The target is a DUF3168 domain-containing protein from Shewanella, and the sequence used here may represent just one of its domains.

Target sequence: MIDIALKDELEKLSMVPVYFMVAPESAIDNFIVITPLANQFNAAMDPRYHVNFQISVYNKSVLNGRILQGVIFDKFYGYSGDINSAKESYRVLNVNLMEQQPIFENDTKLYQFITDINLTMNNR

Starting binder, a 64-residue minibinder: SAKEELEALKEAAKSINSMSLPELMALYARFLELMEEDGEEDFQAEAEDTAQNVKARIREVVHQ

Folding the sequences together gives this model.
Amino acid sequence: MIDIALKDELEKLSMVPVYFMVAPESAIDNFIVITPLANQFNAAMDPRYHVNFQISVYNKSVLNGRILQGVIFDKFYGYSGDINSAKESYRVLNVNLMEQQPIFENDTKLYQFITDINLTMNNR
Amino acid sequence: SAKEELEALKEAAKSINSMSLPELMALYARFLELMEEDGEEDFQAEAEDTAQNVKARIREVVHQ
Repeated sequence: MIDIALKDELEKLSMVPVYFMVAPESAIDNFIVITPLANQFNAAMDPRYHVNFQISVYNKSVLNGRILQGVIFDKFYGYSGDINSAKESYRVLNVNLMEQQPIFENDTKLYQFITDINLTMNNR
Repeated sequence: SAKEELEALKEAAKSINSMSLPELMALYARFLELMEEDGEEDFQAEAEDTAQNVKARIREVVHQ
């Protein structure tokens, strides 16, 4: 699955834990959460497959969180090539990114640095 | 002191080609923190030169 491949690429890049949807209670600082976003398909206008995720960098340090978000941007913006899991490789034609306004979560005292990623592919 | 820490960071930066991405990011963050803590113009200029080398190495590693 492409979401597993994205998780594996982010773990390899950042060397921090990457979780789907929700982090465990043991995750207190310096981790990433990937959340699937709505996908859309329009064979008449654009027959290519667009897969969307939200990548959230969580850190108690604004500076460290912004640096990791920047590393993710540098890796993926305009990327064309493979994104690999242990079992499968997915050919991505293009990557677009949008960085959202950061959030401070008062309950956990974590800053959240949000990047929305759009992967353009010929197939799933 | 800030000057002593700057010299230690510059010494560590002599080995950036062997550092992992997390090590490079931590080093870069420490340069930026130190530059913010000490507003002296000459100090910031000295620190920034090496910090830019670390940032450039980060981009190299990311694109490998």

The target's site is largely helical. Leu63, Asn64, Ile67, Leu68, Val71, Asp74 and Lys75 form a stretch that is mostly nonpolar but charged at one end, flanked by Leu13, Ser14, Met15 and Val16. The binder meets it with its second and third helices. All structures and changes in binding described here come from computation, and none has been measured. Each variant is made from, and compared with, the best design so far, called the template.

The first swap, E33V, replaces a glutamate in the binder's second helix that rests against target Leu63. It is predicted to diminish binding. Valine only grazes Leu63, and its short, branched side chain may also suit the helix less well.

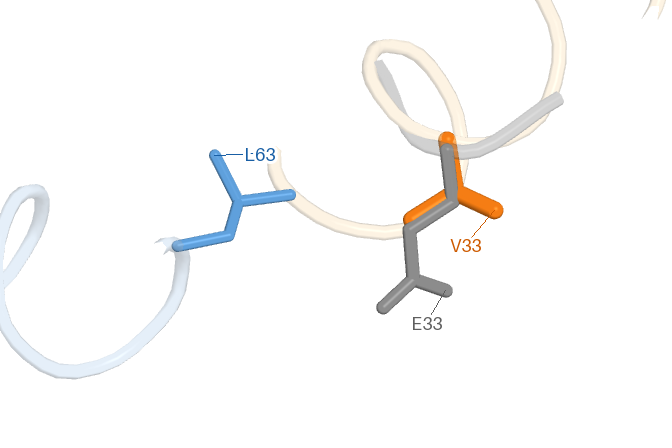
E33V beside target Leu63, with the old side chain in gray, the new one in orange and the target in blue. Throughout, dashed lines are the polar contacts of just the one model drawn; some don't hold up in repeat predictions, and the text doesn't count them.

L21M alters a leucine of the same helix that contacts target Leu13. This swap is predicted to boost binding, and the variant becomes the template. Met21 lies against target Val71 instead, perhaps because an unbranched, flexible chain reaches the nonpolar stretch more easily. The gain comes despite the loss of a hydrogen bond from binder His63 to the backbone of target Asp74.

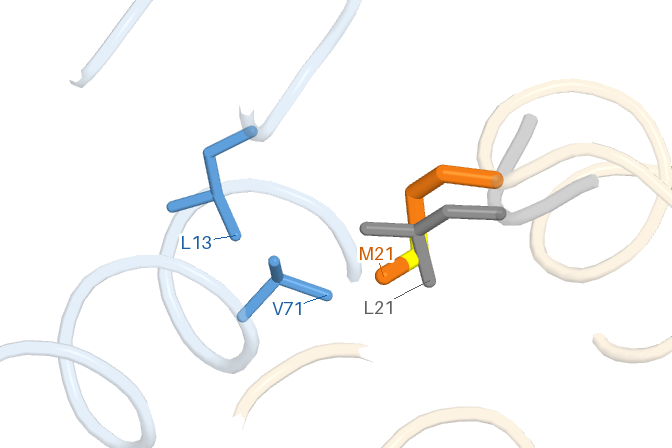
L21M with target Leu13 and Val71.

Y28D/A29G changes two binder neighbors: Tyr28, which covers target Ile67, and Ala29, which touches target Leu63. The pair is predicted to impair binding severely, and the binder can no longer be placed reliably. Putting a charge by a nonpolar patch and loosening the helix with glycine could both contribute.

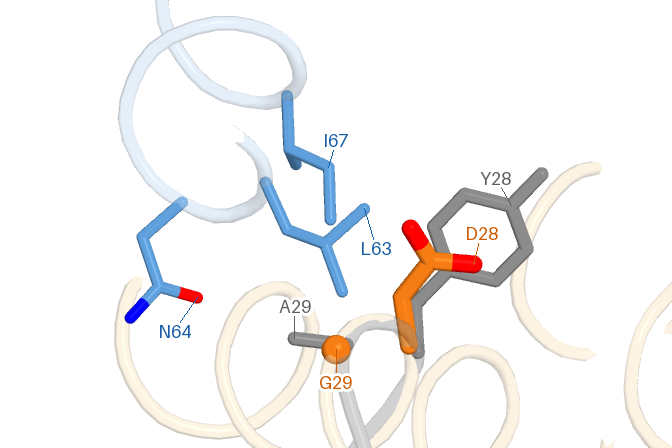
Y28D/A29G overlaid on the template's pose, with target Leu63, Asn64 and Ile67.

Binder Leu32 also leans on target Leu63. Swapping it for threonine, L32T, is predicted to diminish binding. The contact survives, but a smaller, partly polar side chain probably buries less of the target's leucine.

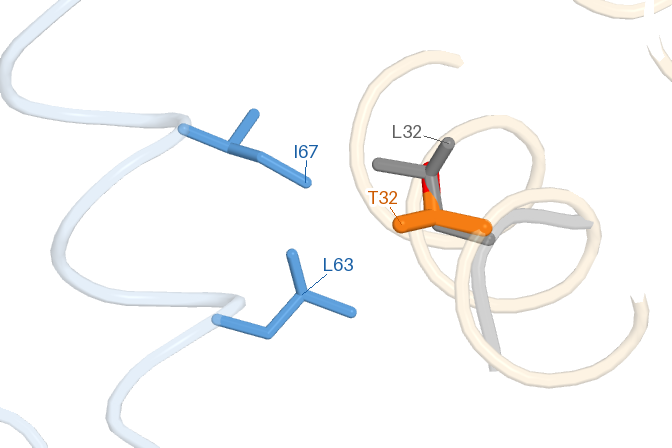
L32T with target Leu63 and Ile67.

E33D shortens the glutamate next to target Leu63 by one carbon and keeps its charge. The swap is predicted to impair binding sharply. Asp33 still touches Leu63, so the contacts do not account for the loss. Aspartate's poor fit in helices is one possible cause.

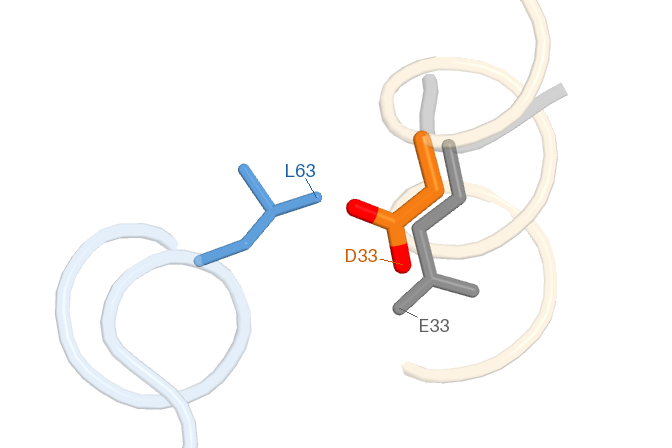
E33D next to target Leu63.

Y28I trades the ring lying on target Ile67 for a branched aliphatic group. It is predicted to diminish binding greatly, and no dependable model of the complex emerges. Nonpolar character alone seems insufficient here, and the reach or flat face of the ring may matter.

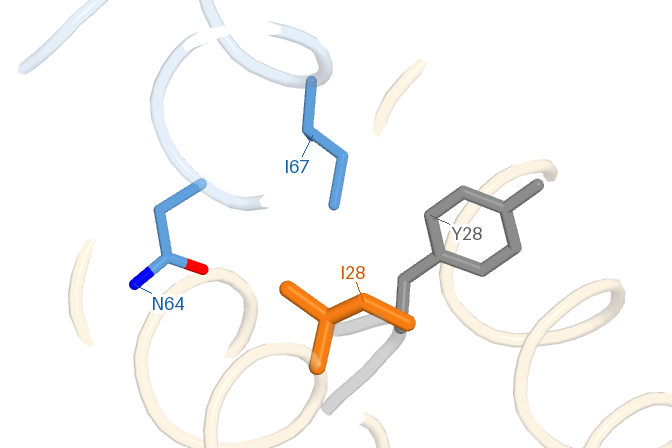
Y28I with target Asn64 and Ile67.

In the binder's third helix, Val62 sits among target Leu13, Asp74 and Lys75. Enlarging it with V62Y is predicted to impair binding heavily. The binder's position becomes uncertain, plausibly because a ring cannot fit the space that valine occupies.

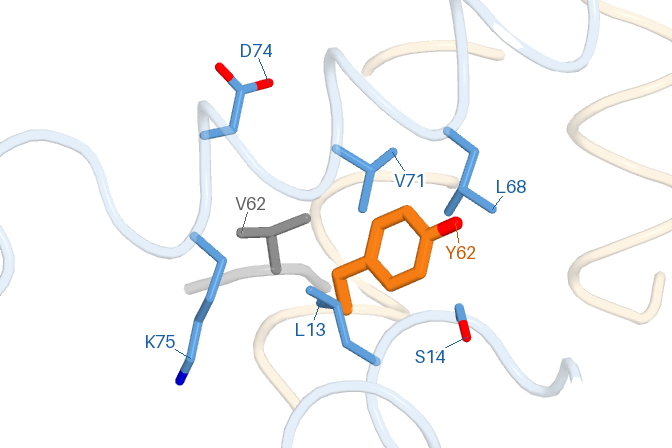
V62Y amid target Leu13, Val71, Asp74 and Lys75.

M25I/E40D combines a swap at binder Met25, which spans target Ile67, Leu68 and Val71, with one at Glu40, a loop residue with no lasting target contact. The variant is predicted to improve binding and takes over as the template. Ile25 keeps Ile67 and Leu68 and exchanges Val71 for Asn64. Around it, binder Ser20 picks up target Met15, Met21 adds Ser14, and Val62 adds Val71. Asp40 stays out of contact, so a snugger fit around the isoleucine is the likelier explanation, though neither swap is tried alone.

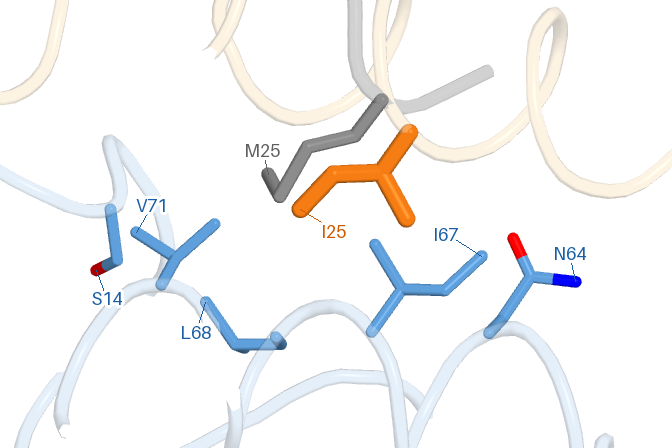
M25I with target Ser14, Asn64, Ile67, Leu68 and Val71.

E37A removes a charge from a second-helix position that has no persistent contact with the target. It is predicted to leave binding essentially unchanged and is not kept. Alanine makes no stable contact either, as expected away from the interface.

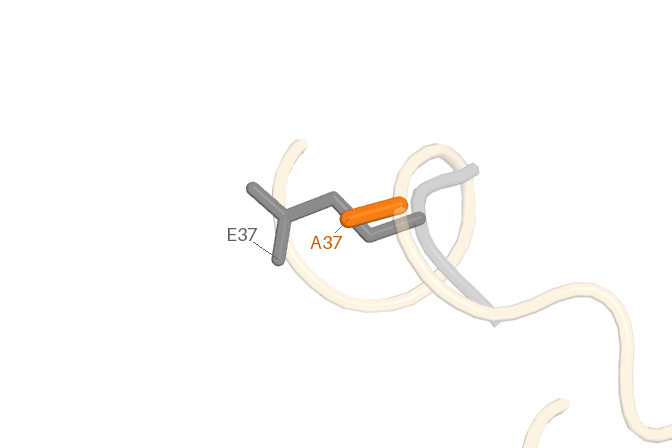
E37A, with no target residue near enough to be drawn.

E33Q/V62L neutralizes the glutamate by target Leu63 and enlarges the valine that now touches target Leu13, Val71, Asp74 and Lys75. Together the swaps are predicted to diminish binding drastically, leaving no trustworthy pose. Leucine may crowd the valine's niche, but this variant alone cannot apportion the blame.

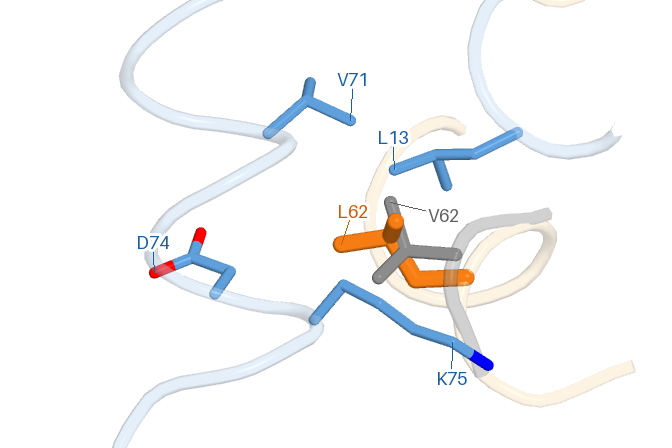
V62L among target Leu13, Val71, Asp74 and Lys75.

In Y28D/E33G, the binder gives up the ring on target Ile67 and the glutamate on target Leu63. The combination is predicted to impair binding badly. Asp28 still meets Ile67, but Gly33 scarcely reaches Leu63, and binder Leu32 shifts from Leu63 to Ile67. Both target side chains probably lose nonpolar cover, and the helix may be less stable too.

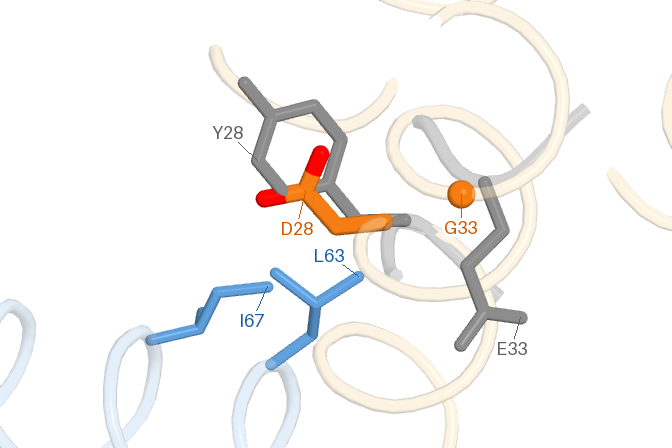
Y28D/E33G with target Leu63 and Ile67.

Y28W offers target Ile67 a larger ring in place of tyrosine. It is predicted to diminish binding, although the complex keeps a defined pose, which it does not with isoleucine. Trp28 still contacts Ile67. An aromatic face appears to help, with tyrosine's size the closer match.

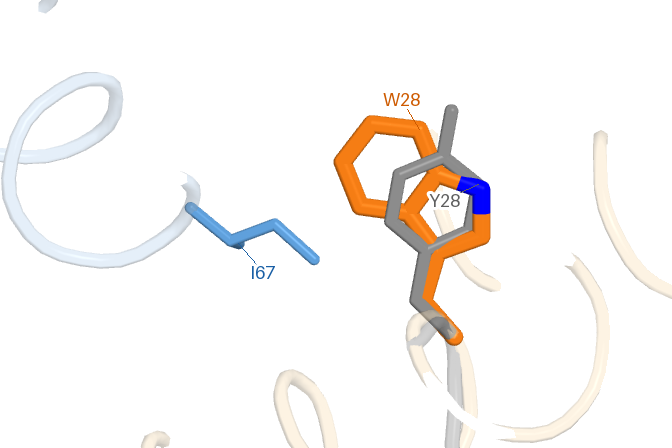
Y28W against target Ile67.

P22E/V62I replaces binder Pro22, which rests on target Met15, and adds a carbon to Val62 in its niche of Leu13, Val71, Asp74 and Lys75. This variant is predicted to impair binding. Glu22 moves to target Val16 and forms a hydrogen bond with Asn30 on a nearby strand, while Ile62 loses Leu13. The new bond evidently does not make up for what the two swaps disturb.

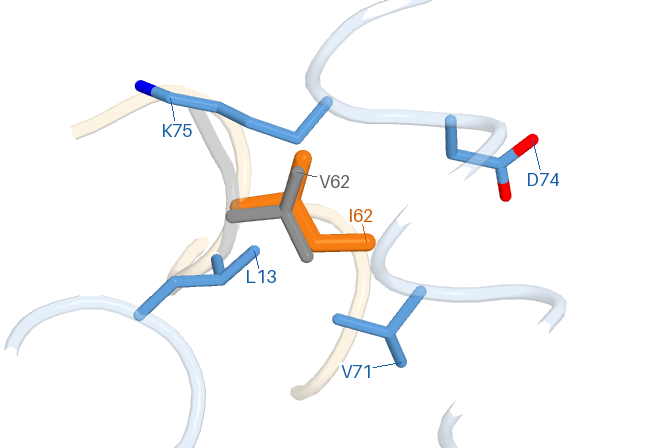
V62I with target Leu13, Val71, Asp74 and Lys75.

P22E/R59Y again changes the proline on target Met15, this time along with binder Arg59, which forms a salt bridge with target Asp74. The pair is predicted to diminish binding steeply. Glu22 reaches Val16 and Asn30 as before, and Tyr59 merely lies against Asp74. Binder Met21 gains target Leu13 as Val62 loses it, and Ala29 gains Asn64. The missing charge pair may explain the larger loss, though R59Y is not isolated.

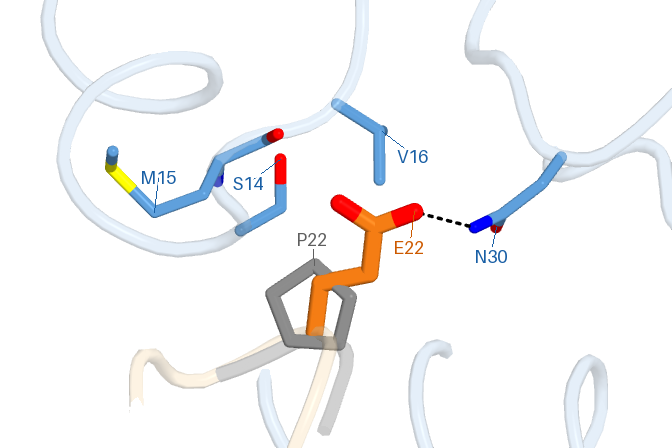
P22E with target Ser14, Met15, Val16 and Asn30.

S20D/E33Q alters a binder loop serine touching target Met15 and the glutamate touching target Leu63. It is predicted to make little difference to binding, so the template stands. Asp20 has no regular contact, Gln33 only brushes Leu63, and binder Leu32 loses Leu63. Unless the swaps offset each other, position 33 can do without its charge, which points toward V62L as the main problem in E33Q/V62L.

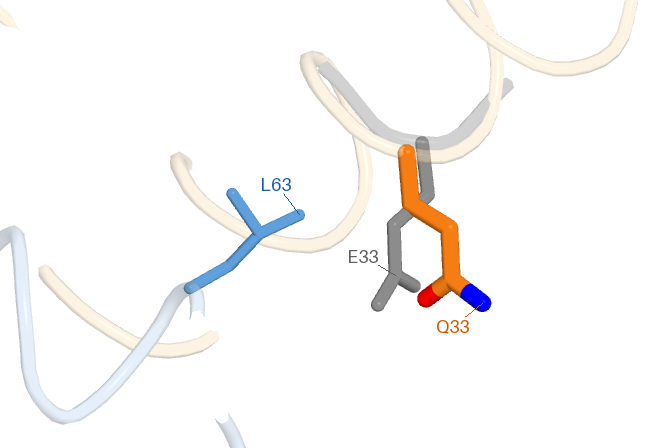
E33Q near target Leu63.

P22W/Y28W puts tryptophans in place of the proline on target Met15 and the tyrosine on target Ile67. The swaps are predicted to impair binding strongly. Trp22 spreads over target Val16, Asn30 and Asn64, Trp28 keeps Ile67, and target Leu13 again passes from binder Val62 to Met21. Since Y28W alone costs less, Trp22 probably adds to the loss by displacing the binder.

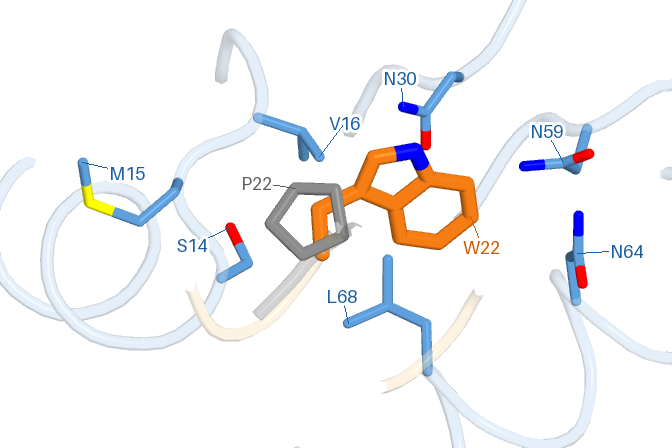
P22W with target Met15, Val16, Asn30, Asn64 and their neighbors.

S20I makes the loop serine beside target Met15 larger and nonpolar. The swap is predicted to boost binding and is carried forward into the template. Ile20 has no consistent contact with the target, so the contacts leave this gain unexplained. An effect on the loop leading into the second helix is conceivable.

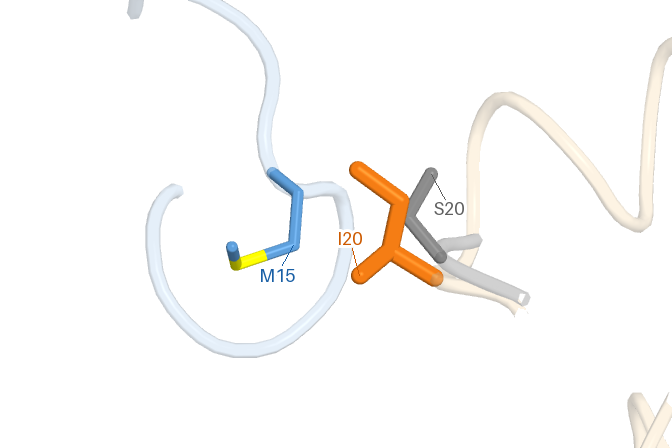
S20I near target Met15.

A26D places a carboxylate where a binder alanine just skims target Asn64. It is predicted to have no appreciable effect on binding and is not adopted. Asp26 does form a hydrogen bond with Asn64, but the cost of shedding water may cancel the benefit.

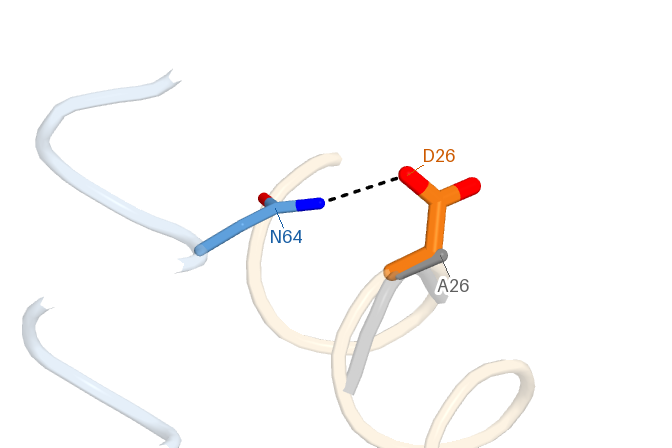
A26D with target Asn64.

The best design overall is the S20I variant, which carries S20I/L21M/M25I/E40D relative to the start. It is predicted to improve binding greatly over the starting binder, and its interface is modelled with confidence.

Final sequence: SAKEELEALKEAAKSINSMIMPELIALYARFLELMEEDGDEDFQAEAEDTAQNVKARIREVVHQ

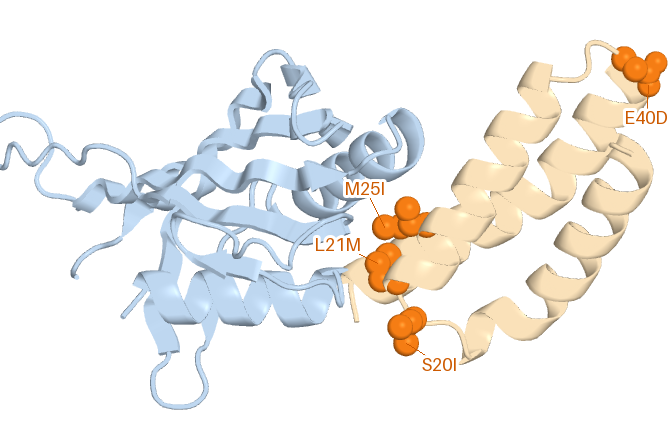
The final complex, with the target in pale blue, the binder in pale orange and the side chains that differ from the start as orange spheres.

The predictions favor a binder that covers the target's nonpolar stretch with closely fitted side chains from its second helix. These are flexible Met21 on target Ser14 and Val71, compact Pro22 on Met15, Ile25 on Asn64, Ile67 and Leu68, the Tyr28 ring on Ile67, and Ala29 and Leu32 on Leu63. Binder position 33, also by Leu63, seems to want a long, helix-friendly residue such as glutamate or perhaps glutamine. From the third helix, the preference is for Arg59 paired with target Asp74 and a small valine at position 62 among Leu13, Val71, Asp74 and Lys75. Isoleucine is favored at binder position 20, for reasons that remain unclear.

The predictions argue against extra bulk at binder positions 22 and 62, against replacing Tyr28, against a small polar residue at 32, and against short side chains at 33. None of the variants that add a hydrogen bond at the edge of the site is predicted to bind better, so the shape of the nonpolar contact appears to deserve attention first.